The target is an ABM domain-containing protein from Geodermatophilus sabuli. Its binding site combines hydrophobic and acidic side chains from a beta sheet and the helices beside it.

Target sequence: MIIVAGTLTVAPEDREAYLDGCRAVVEQARAAPGCLEFAIGPDLVEDGRITVLERWRGRAELEAFRGSGPDDAQTAVLLAADVTEYDVVRAHDGPPLALPPSIGSPAASALLGKGVRDLRDVAALTERELLSWHGVGPKAVTRLREALAEAGLTFAG

The starting design was an 80-residue helical minibinder: SEEKEEKIRQVEAMFNIIVRVIERFEEAGKISSKQARQLIRKARRAKRRAIRAIENGDASANYGAELYYLFIFVAYVARQ

Co-folded model of the target and the binder:
């Protein structure tokens, strides 16, 4: 999943006309394959400031919607201004399921280094995989198993 | 038709706004005169493509996206 978010700024007297012109891109994007959200709106406080939010199923769908317009270098640069593209590696419904502090600093650091921050990330792993990681011992795995069970989850395999 | 004329008016307004933003960045020294000319030329081509798509009734043309993403690119260049 790809999120594109940020702000644009125009002269305050230009914002309404600019947003009116954006109706077409919003309508076209929302009808495009893989578009999950496409929103452009005025900031409540700062005149001339415009908020942008896009959410796409994948990069292929986003790239297809952007079309054959600017070259790849131009497209890559769009992501670095006041508008940022986020490559969402994992998305979880509902509130965060924090890792238990009882696993200790070595295990917590090892999990974070692999991008594991939530018990639902842990549920995608096997006990064998976790034990293979430097800093993750049998006690840490036992505590993770207990936390998974309390959340109604289990290890992958 | 009246809907086509309104869409073309909106595209022209977007183009004029983008050009004003580019000119302000140039005046502020955030982009060079060469960069400003290149960006305005890109904006003008994007405008012409959009108007052509509207006039031809090309429903497959993503005419709104090109000007929108060009504005985002202009903002990026100005911060470098």

The binder's first helix lay against target Asp14, Tyr18 and Gly21, while its third reached strand residues Leu8, Phe38 and Glu54 and the helical Phe65. The structures and binding effects described here were computed, not measured.

Round one combined Met14Thr, Ile72Tyr and Ala75Ser. Met14 had rested on target Tyr18 and Gly21, Ile72 on Leu8, Leu78 and Val83, and Ala75 on nothing consistently. Predicted binding was essentially unchanged, so the starting design remained the current lead. Thr14 kept only Tyr18, Ser75 grazed Leu8, and Tyr72 hydrogen-bonded to target Glu54 while binder Tyr68 lost that bond, so gains and losses may have cancelled.

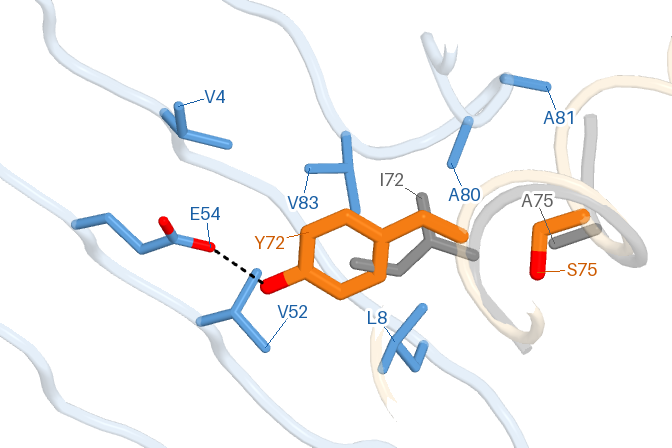
Ile72Tyr and Ala75Ser near target Leu8, Val52, Glu54 and Val83, with old side chains gray, new ones orange and target residues blue. Throughout, dashed lines are the polar contacts of just the one model drawn; only those that persist from model to model count as bonds in the text.

Round two tried Tyr68Arg, Ile72Leu and Phe73His. Tyr68 had sat among target Val25, Phe38, Ile40 and Val52, bonded to Glu54; Ile72 had touched Leu8, Leu78 and Val83, and Phe73 had touched Val77 and Leu78. The set was expected to hurt badly. No reliable binding arrangement emerged. Placing a charge in Tyr68's hydrophobic pocket is a plausible cause, though it was not isolated.

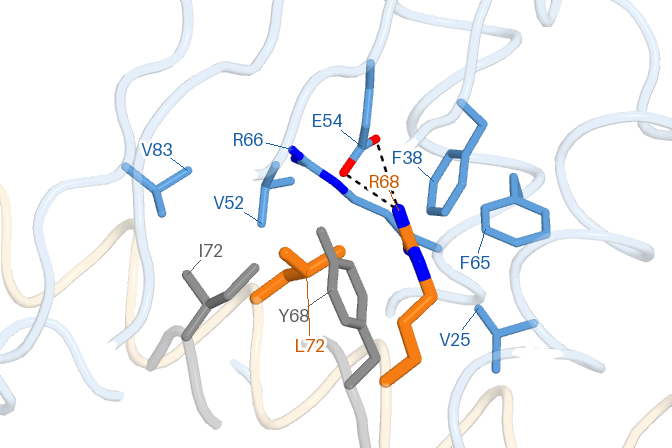
Tyr68Arg and Ile72Leu with target Val25, Phe38, Val52 and Glu54.

In round three, Gly64Asn replaced a loop residue that only brushed target Val25 and Gln28. It was predicted to strengthen binding and gave the new lead. Asn64 hydrogen-bonded to the backbone of target Gly21, probably tethering the loop where glycine had no side chain to offer.

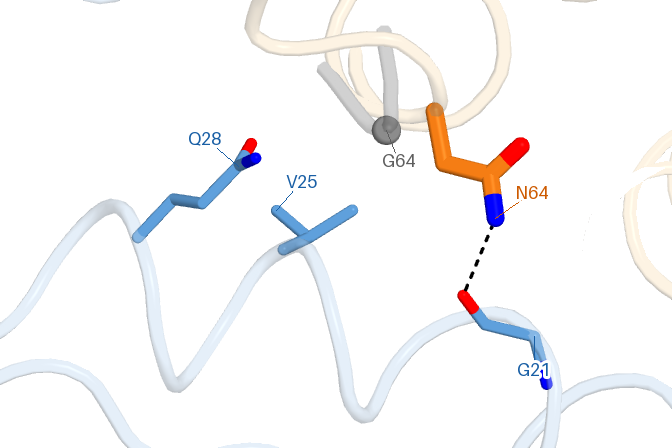
Gly64Asn beside target Gly21, Val25 and Gln28.

Round four brought Ile17Val, Glu66Pro and Phe73Arg. Ile17 had lain against target Val10, Asp14, Ala17 and Tyr18, Glu66 against Gly69, and Phe73 against Gln74 and Val77. Together they were predicted to weaken binding. Val17 no longer reached Ala17, Pro66 made no lasting contact, and Arg73 merely skimmed Gln74. Binder Tyr68 also lost its bond to Glu54, so the cost may have been shared.

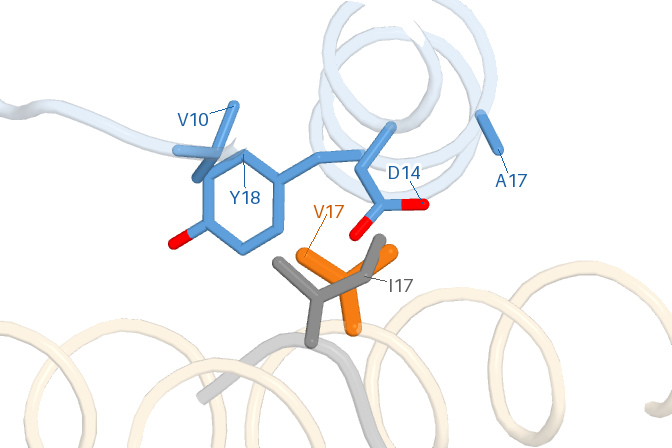
Ile17Val facing target Val10, Asp14, Ala17 and Tyr18.

Round five joined Ile17Val to Lys7Arg and Tyr76Arg. Ile17 had the same partners, Lys7 was clear of the interface, and Tyr76 had leaned on target Val77 and Leu79. This combination was expected to hurt. The binder's placement was too uncertain for contacts to explain why.

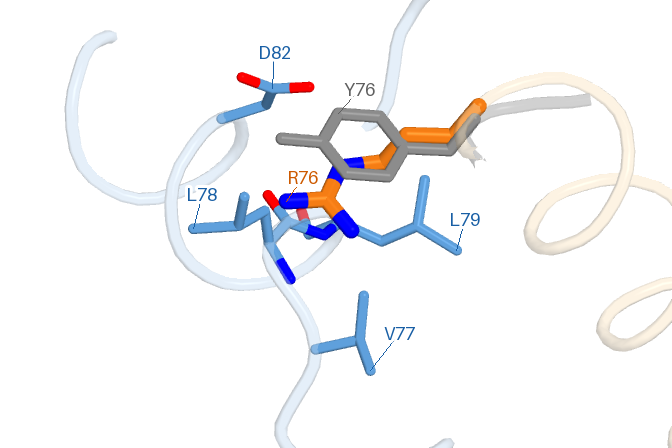
Tyr76Arg, overlaid on the earlier design's pose, near target Val77, Leu79 and Asp82.

Asn62Thr, Tyr69Arg and Tyr76Met made up round six. Asn62 had hydrogen-bonded to target Phe65's backbone, Tyr69 had bonded to Glu54 while lying against Phe65 and Arg66, and Tyr76 had touched Val77 and Leu79. Binding was predicted to weaken. The binder shifted, Thr62 disengaged, Arg69 and Met76 made only glancing contacts, and Asn64 lost its bond to target Gly21. Removing several anchors together probably unsettled the interface.

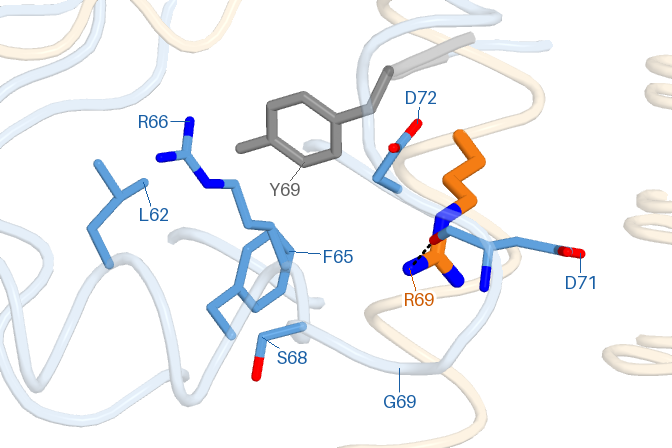
Tyr69Arg among target Phe65, Arg66, Asp71 and Asp72.

Round seven tested Asn62Leu alone, replacing the residue that touched target Phe65 and bonded to its backbone. The substitution was expected to hurt. Leu62 contacted Gln28 and Phe65, but a hydrocarbon side chain cannot hydrogen-bond, and in this setting the added packing apparently did not compensate.

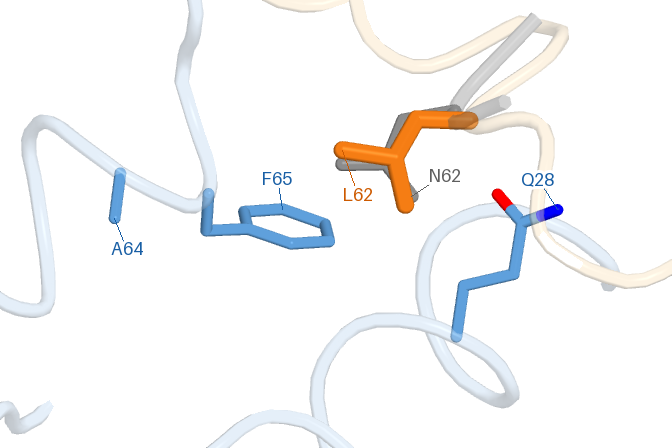
Asn62Leu with target Gln28, Ala64 and Phe65.

Round eight combined Ala65Val, Phe71Met and Tyr76Arg. Ala65 had touched target Phe65, Phe71 had covered Leu8, Val10 and Tyr18, and Tyr76 still met Val77 and Leu79. The trio was expected to help, and became the current lead. Val65 reached both Val25 and Phe65, Met71 retained Leu8 and Tyr18, and Arg76 lightly approached Ala81, Val83 and Glu85. Fuller packing and a positive charge near an acidic patch could both have contributed.

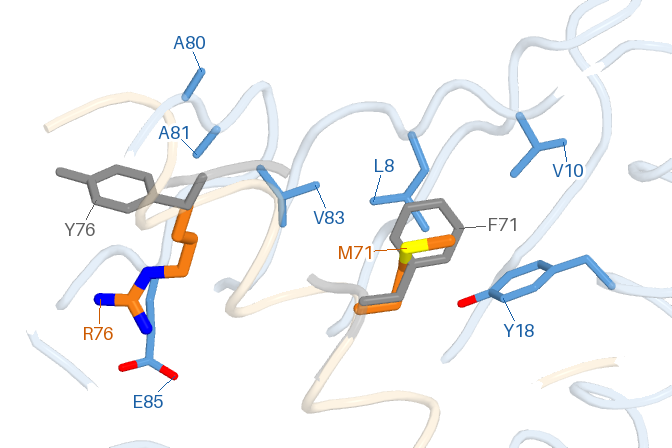
Tyr76Arg and Phe71Met with target Leu8, Tyr18, Val83 and Glu85.

Round nine's Val65Ala reversed one of those substitutions, trimming the side chain that met target Val25 and Phe65. It was predicted to weaken binding sharply. Alanine scarcely reached Val25 and lost Phe65, which suggests that this lead relied on valine's extra bulk to fill a hydrophobic gap.

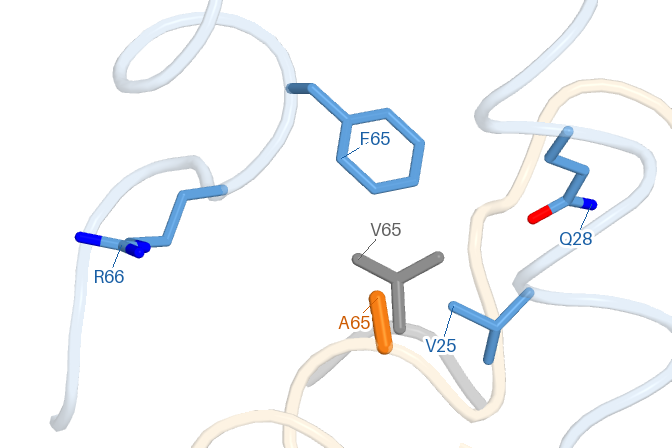
Val65Ala near target Val25, Gln28 and Phe65.

For round ten, the substitutions were Val21Ile, Arg76Asp and Val77Thr. Val21 had contacted target Val10, Arg76 had hovered by Ala81, Val83 and Glu85, and Val77 had no stable partner. They were expected to hurt considerably. The binder moved, Ile21 switched to Tyr18, and Met14 and Ile17 lost part of their packing. Asp76 ended up beside target Asp82, making charge repulsion a likely contributor.

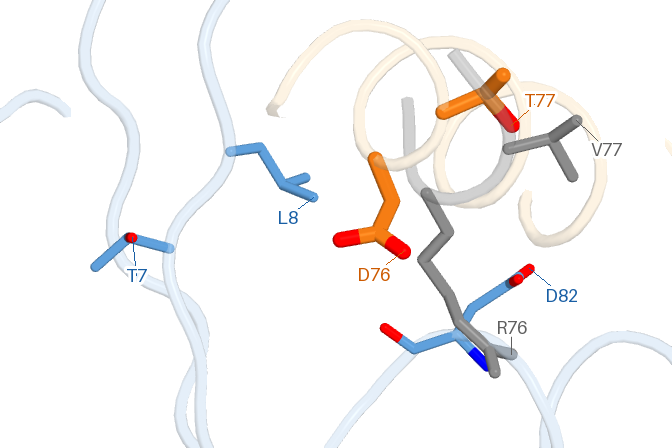
Arg76Asp and Val77Thr near target Thr7, Leu8 and Asp82, with the old binder overlaid on the new pose.

Round eleven introduced Arg24Asn, Phe73Met and Ala78Pro. Arg24 had grazed target Val10 and Ala11, Phe73 now rested on Pro70, and Ala78 made no regular contact. Predicted binding weakened greatly. Met73 found Thr75 and Leu79, while Asn24 and Pro78 had no firm partners. These contacts explain little, although proline, lacking a backbone amide hydrogen, may have disrupted the third helix.

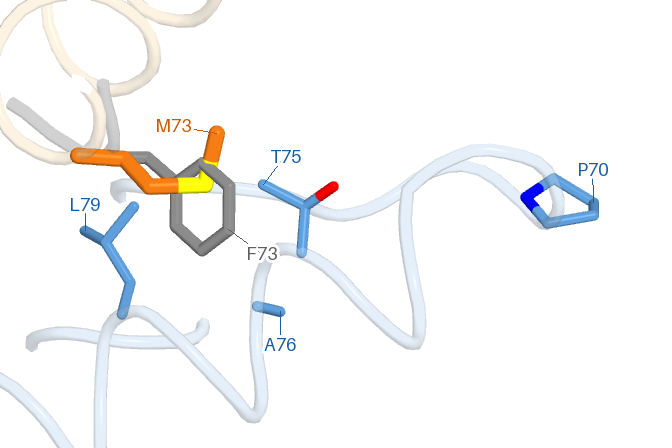
Phe73Met near target Pro70, Thr75 and Leu79.

Val77Ile, in round twelve, enlarged a residue with no steady hold on the target. It was expected to make little difference, and the lead stayed as it was. Isoleucine found no partner either, so the extra carbon presumably added nothing to the interface.

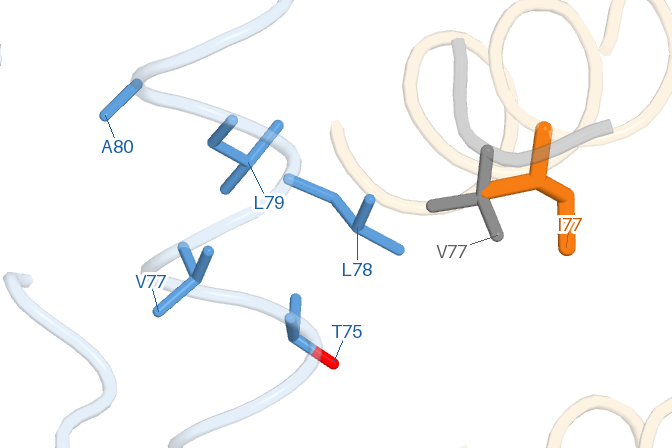
Val77Ile with target Val77, Leu78 and Leu79.

Round thirteen's Tyr68Lys replaced the ring that contacted target Val25, Phe38 and Ile40 and hydrogen-bonded to Glu54. A large weakening of binding was predicted. Lys68 formed a salt bridge with Glu54 and still touched Phe38 and Ile40, but lost Val25, while binder Ile72 came away from Leu8 and Val52. A slender, charged chain seems a poor replacement for an aromatic ring in this pocket, even with an acid to pair with.

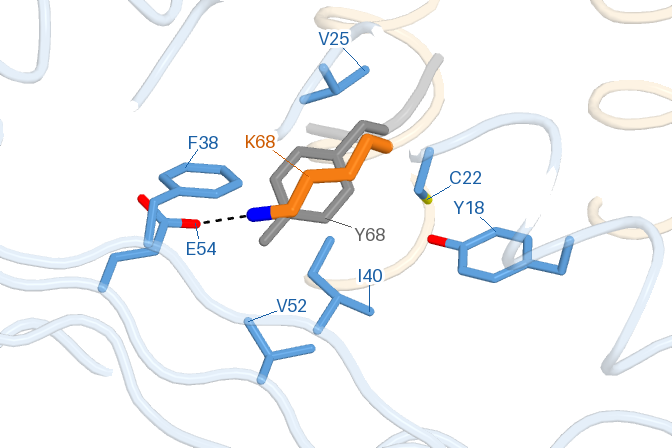
Tyr68Lys among target Val25, Phe38, Ile40 and Glu54.

Round fourteen grouped Ile17Val with Ile31Tyr and Gln35Leu. Only Ile17 had engaged the target, at Val10, Asp14, Ala17 and Tyr18. The group was expected to hurt. Val17 again fell short of Ala17, and the other two stayed off the interface. That points toward the shorter side chain, though effects on the binder's own fold cannot be excluded.

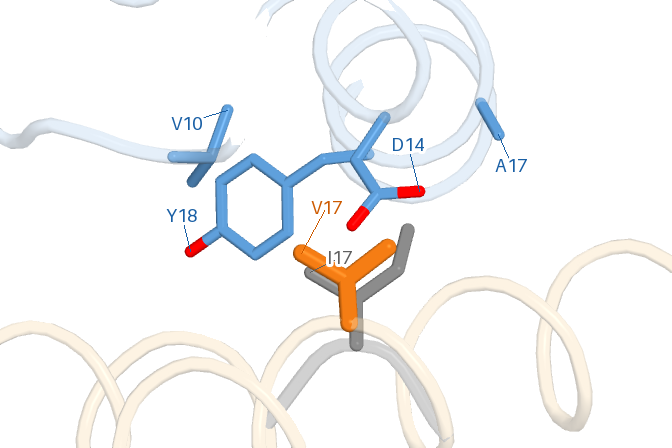
Ile17Val against target Val10, Asp14, Ala17 and Tyr18.

In round fifteen, Ile17Val came with Tyr69Lys and Ile72Phe. Ile17's contacts were as before, Tyr69 had held target Glu54, Phe65 and Arg66, and Ile72 had touched Leu8 and Val52. These were predicted to weaken binding substantially. The binder shifted, Val17 lost Ala17, and Phe72 added Val83. Lys69 bonded to Arg66's backbone but gave up Glu54 and Phe65, echoing round six and suggesting that tyrosine's ring and hydroxyl mattered here.

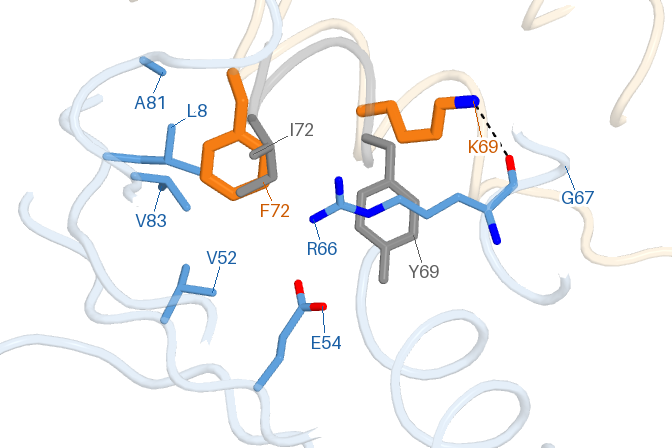
Tyr69Lys and Ile72Phe with target Leu8, Val52, Glu54 and Arg66.

Round sixteen combined Ala59Pro, Asn62Leu and Ala75Thr. Ala59 had no persistent target contact, Asn62 by now only brushed target Gln28 and Phe65, and Ala75 just reached Leu8. Binding was predicted to strengthen, and all three were carried forward. Leu62 settled against Gln28 and Phe65, and Thr75 against Leu8. Binder Tyr63 gained a backbone hydrogen bond to Gln28, and binder Arg79 bonded to Thr7. Unlike in round seven, Asn62 had no hydrogen bond to surrender, and Pro59, though off the interface, may have stiffened the loop. No single substitution can take the credit.

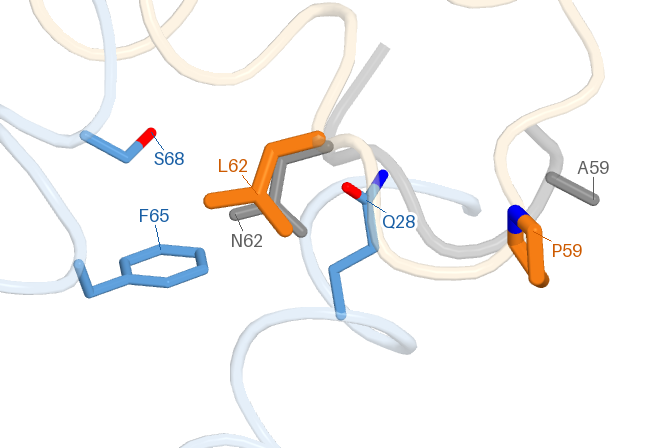
Asn62Leu and Ala59Pro near target Gln28, Phe65 and Ser68.

Round seventeen tried Phe73Arg alone, where the ring now lay on target Leu78. It was expected to hurt. Arg73 hydrogen-bonded to Gln74 instead, while binder Arg76 lost a salt bridge to Asp82 and Arg79 lost its bonds to Thr7. Giving up the hydrophobic contact probably rearranged this end of the helix.

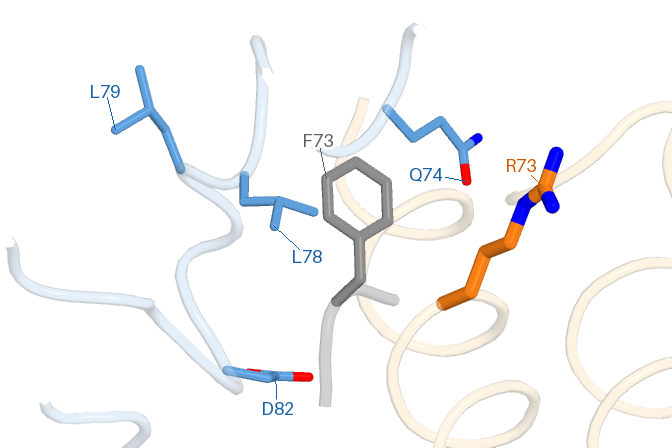
Phe73Arg near target Gln74, Leu78 and Asp82.

The best design was therefore the lead from round sixteen, carrying Ala59Pro, Asn62Leu, Gly64Asn, Ala65Val, Phe71Met, Ala75Thr and Tyr76Arg. It was predicted to bind far more strongly than the start, with a confidently modelled interface.

Its sequence: SEEKEEKIRQVEAMFNIIVRVIERFEEAGKISSKQARQLIRKARRAKRRAIRAIENGDPSALYNVELYYLMIFVTRVARQ

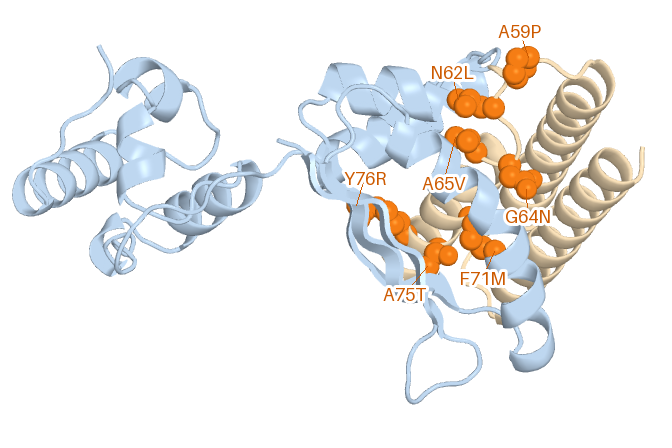
The final complex, with the target pale blue, the binder pale orange and side chains that differ from the start as orange spheres.

For this target, the predictions favor a hydrophobic center with well-placed polar groups. The clearest preferences were binder Tyr68, filling the pocket of target Val25, Phe38 and Ile40 while bonding to Glu54; Val65, against target Phe65; Asn64, bonding to target Gly21's backbone; and hydrophobic Phe73, on target Leu78.

Evidence from combined substitutions also favors binder Tyr69 at target Glu54 and Phe65, Ile17 against Val10 and Ala17, Met71 and Thr75 over Leu8, and a positive Arg76 pairing with Asp82 and Glu85. Leucine at binder position 62 was favored only in the later lead, alongside Pro59 and Thr75.

The predictions argue against charged replacements at binder positions 68 and 73 and against shrinking Val65. More tentatively, they discourage lysine or arginine at 69, valine at 17, an acid at 76 and proline within the third helix.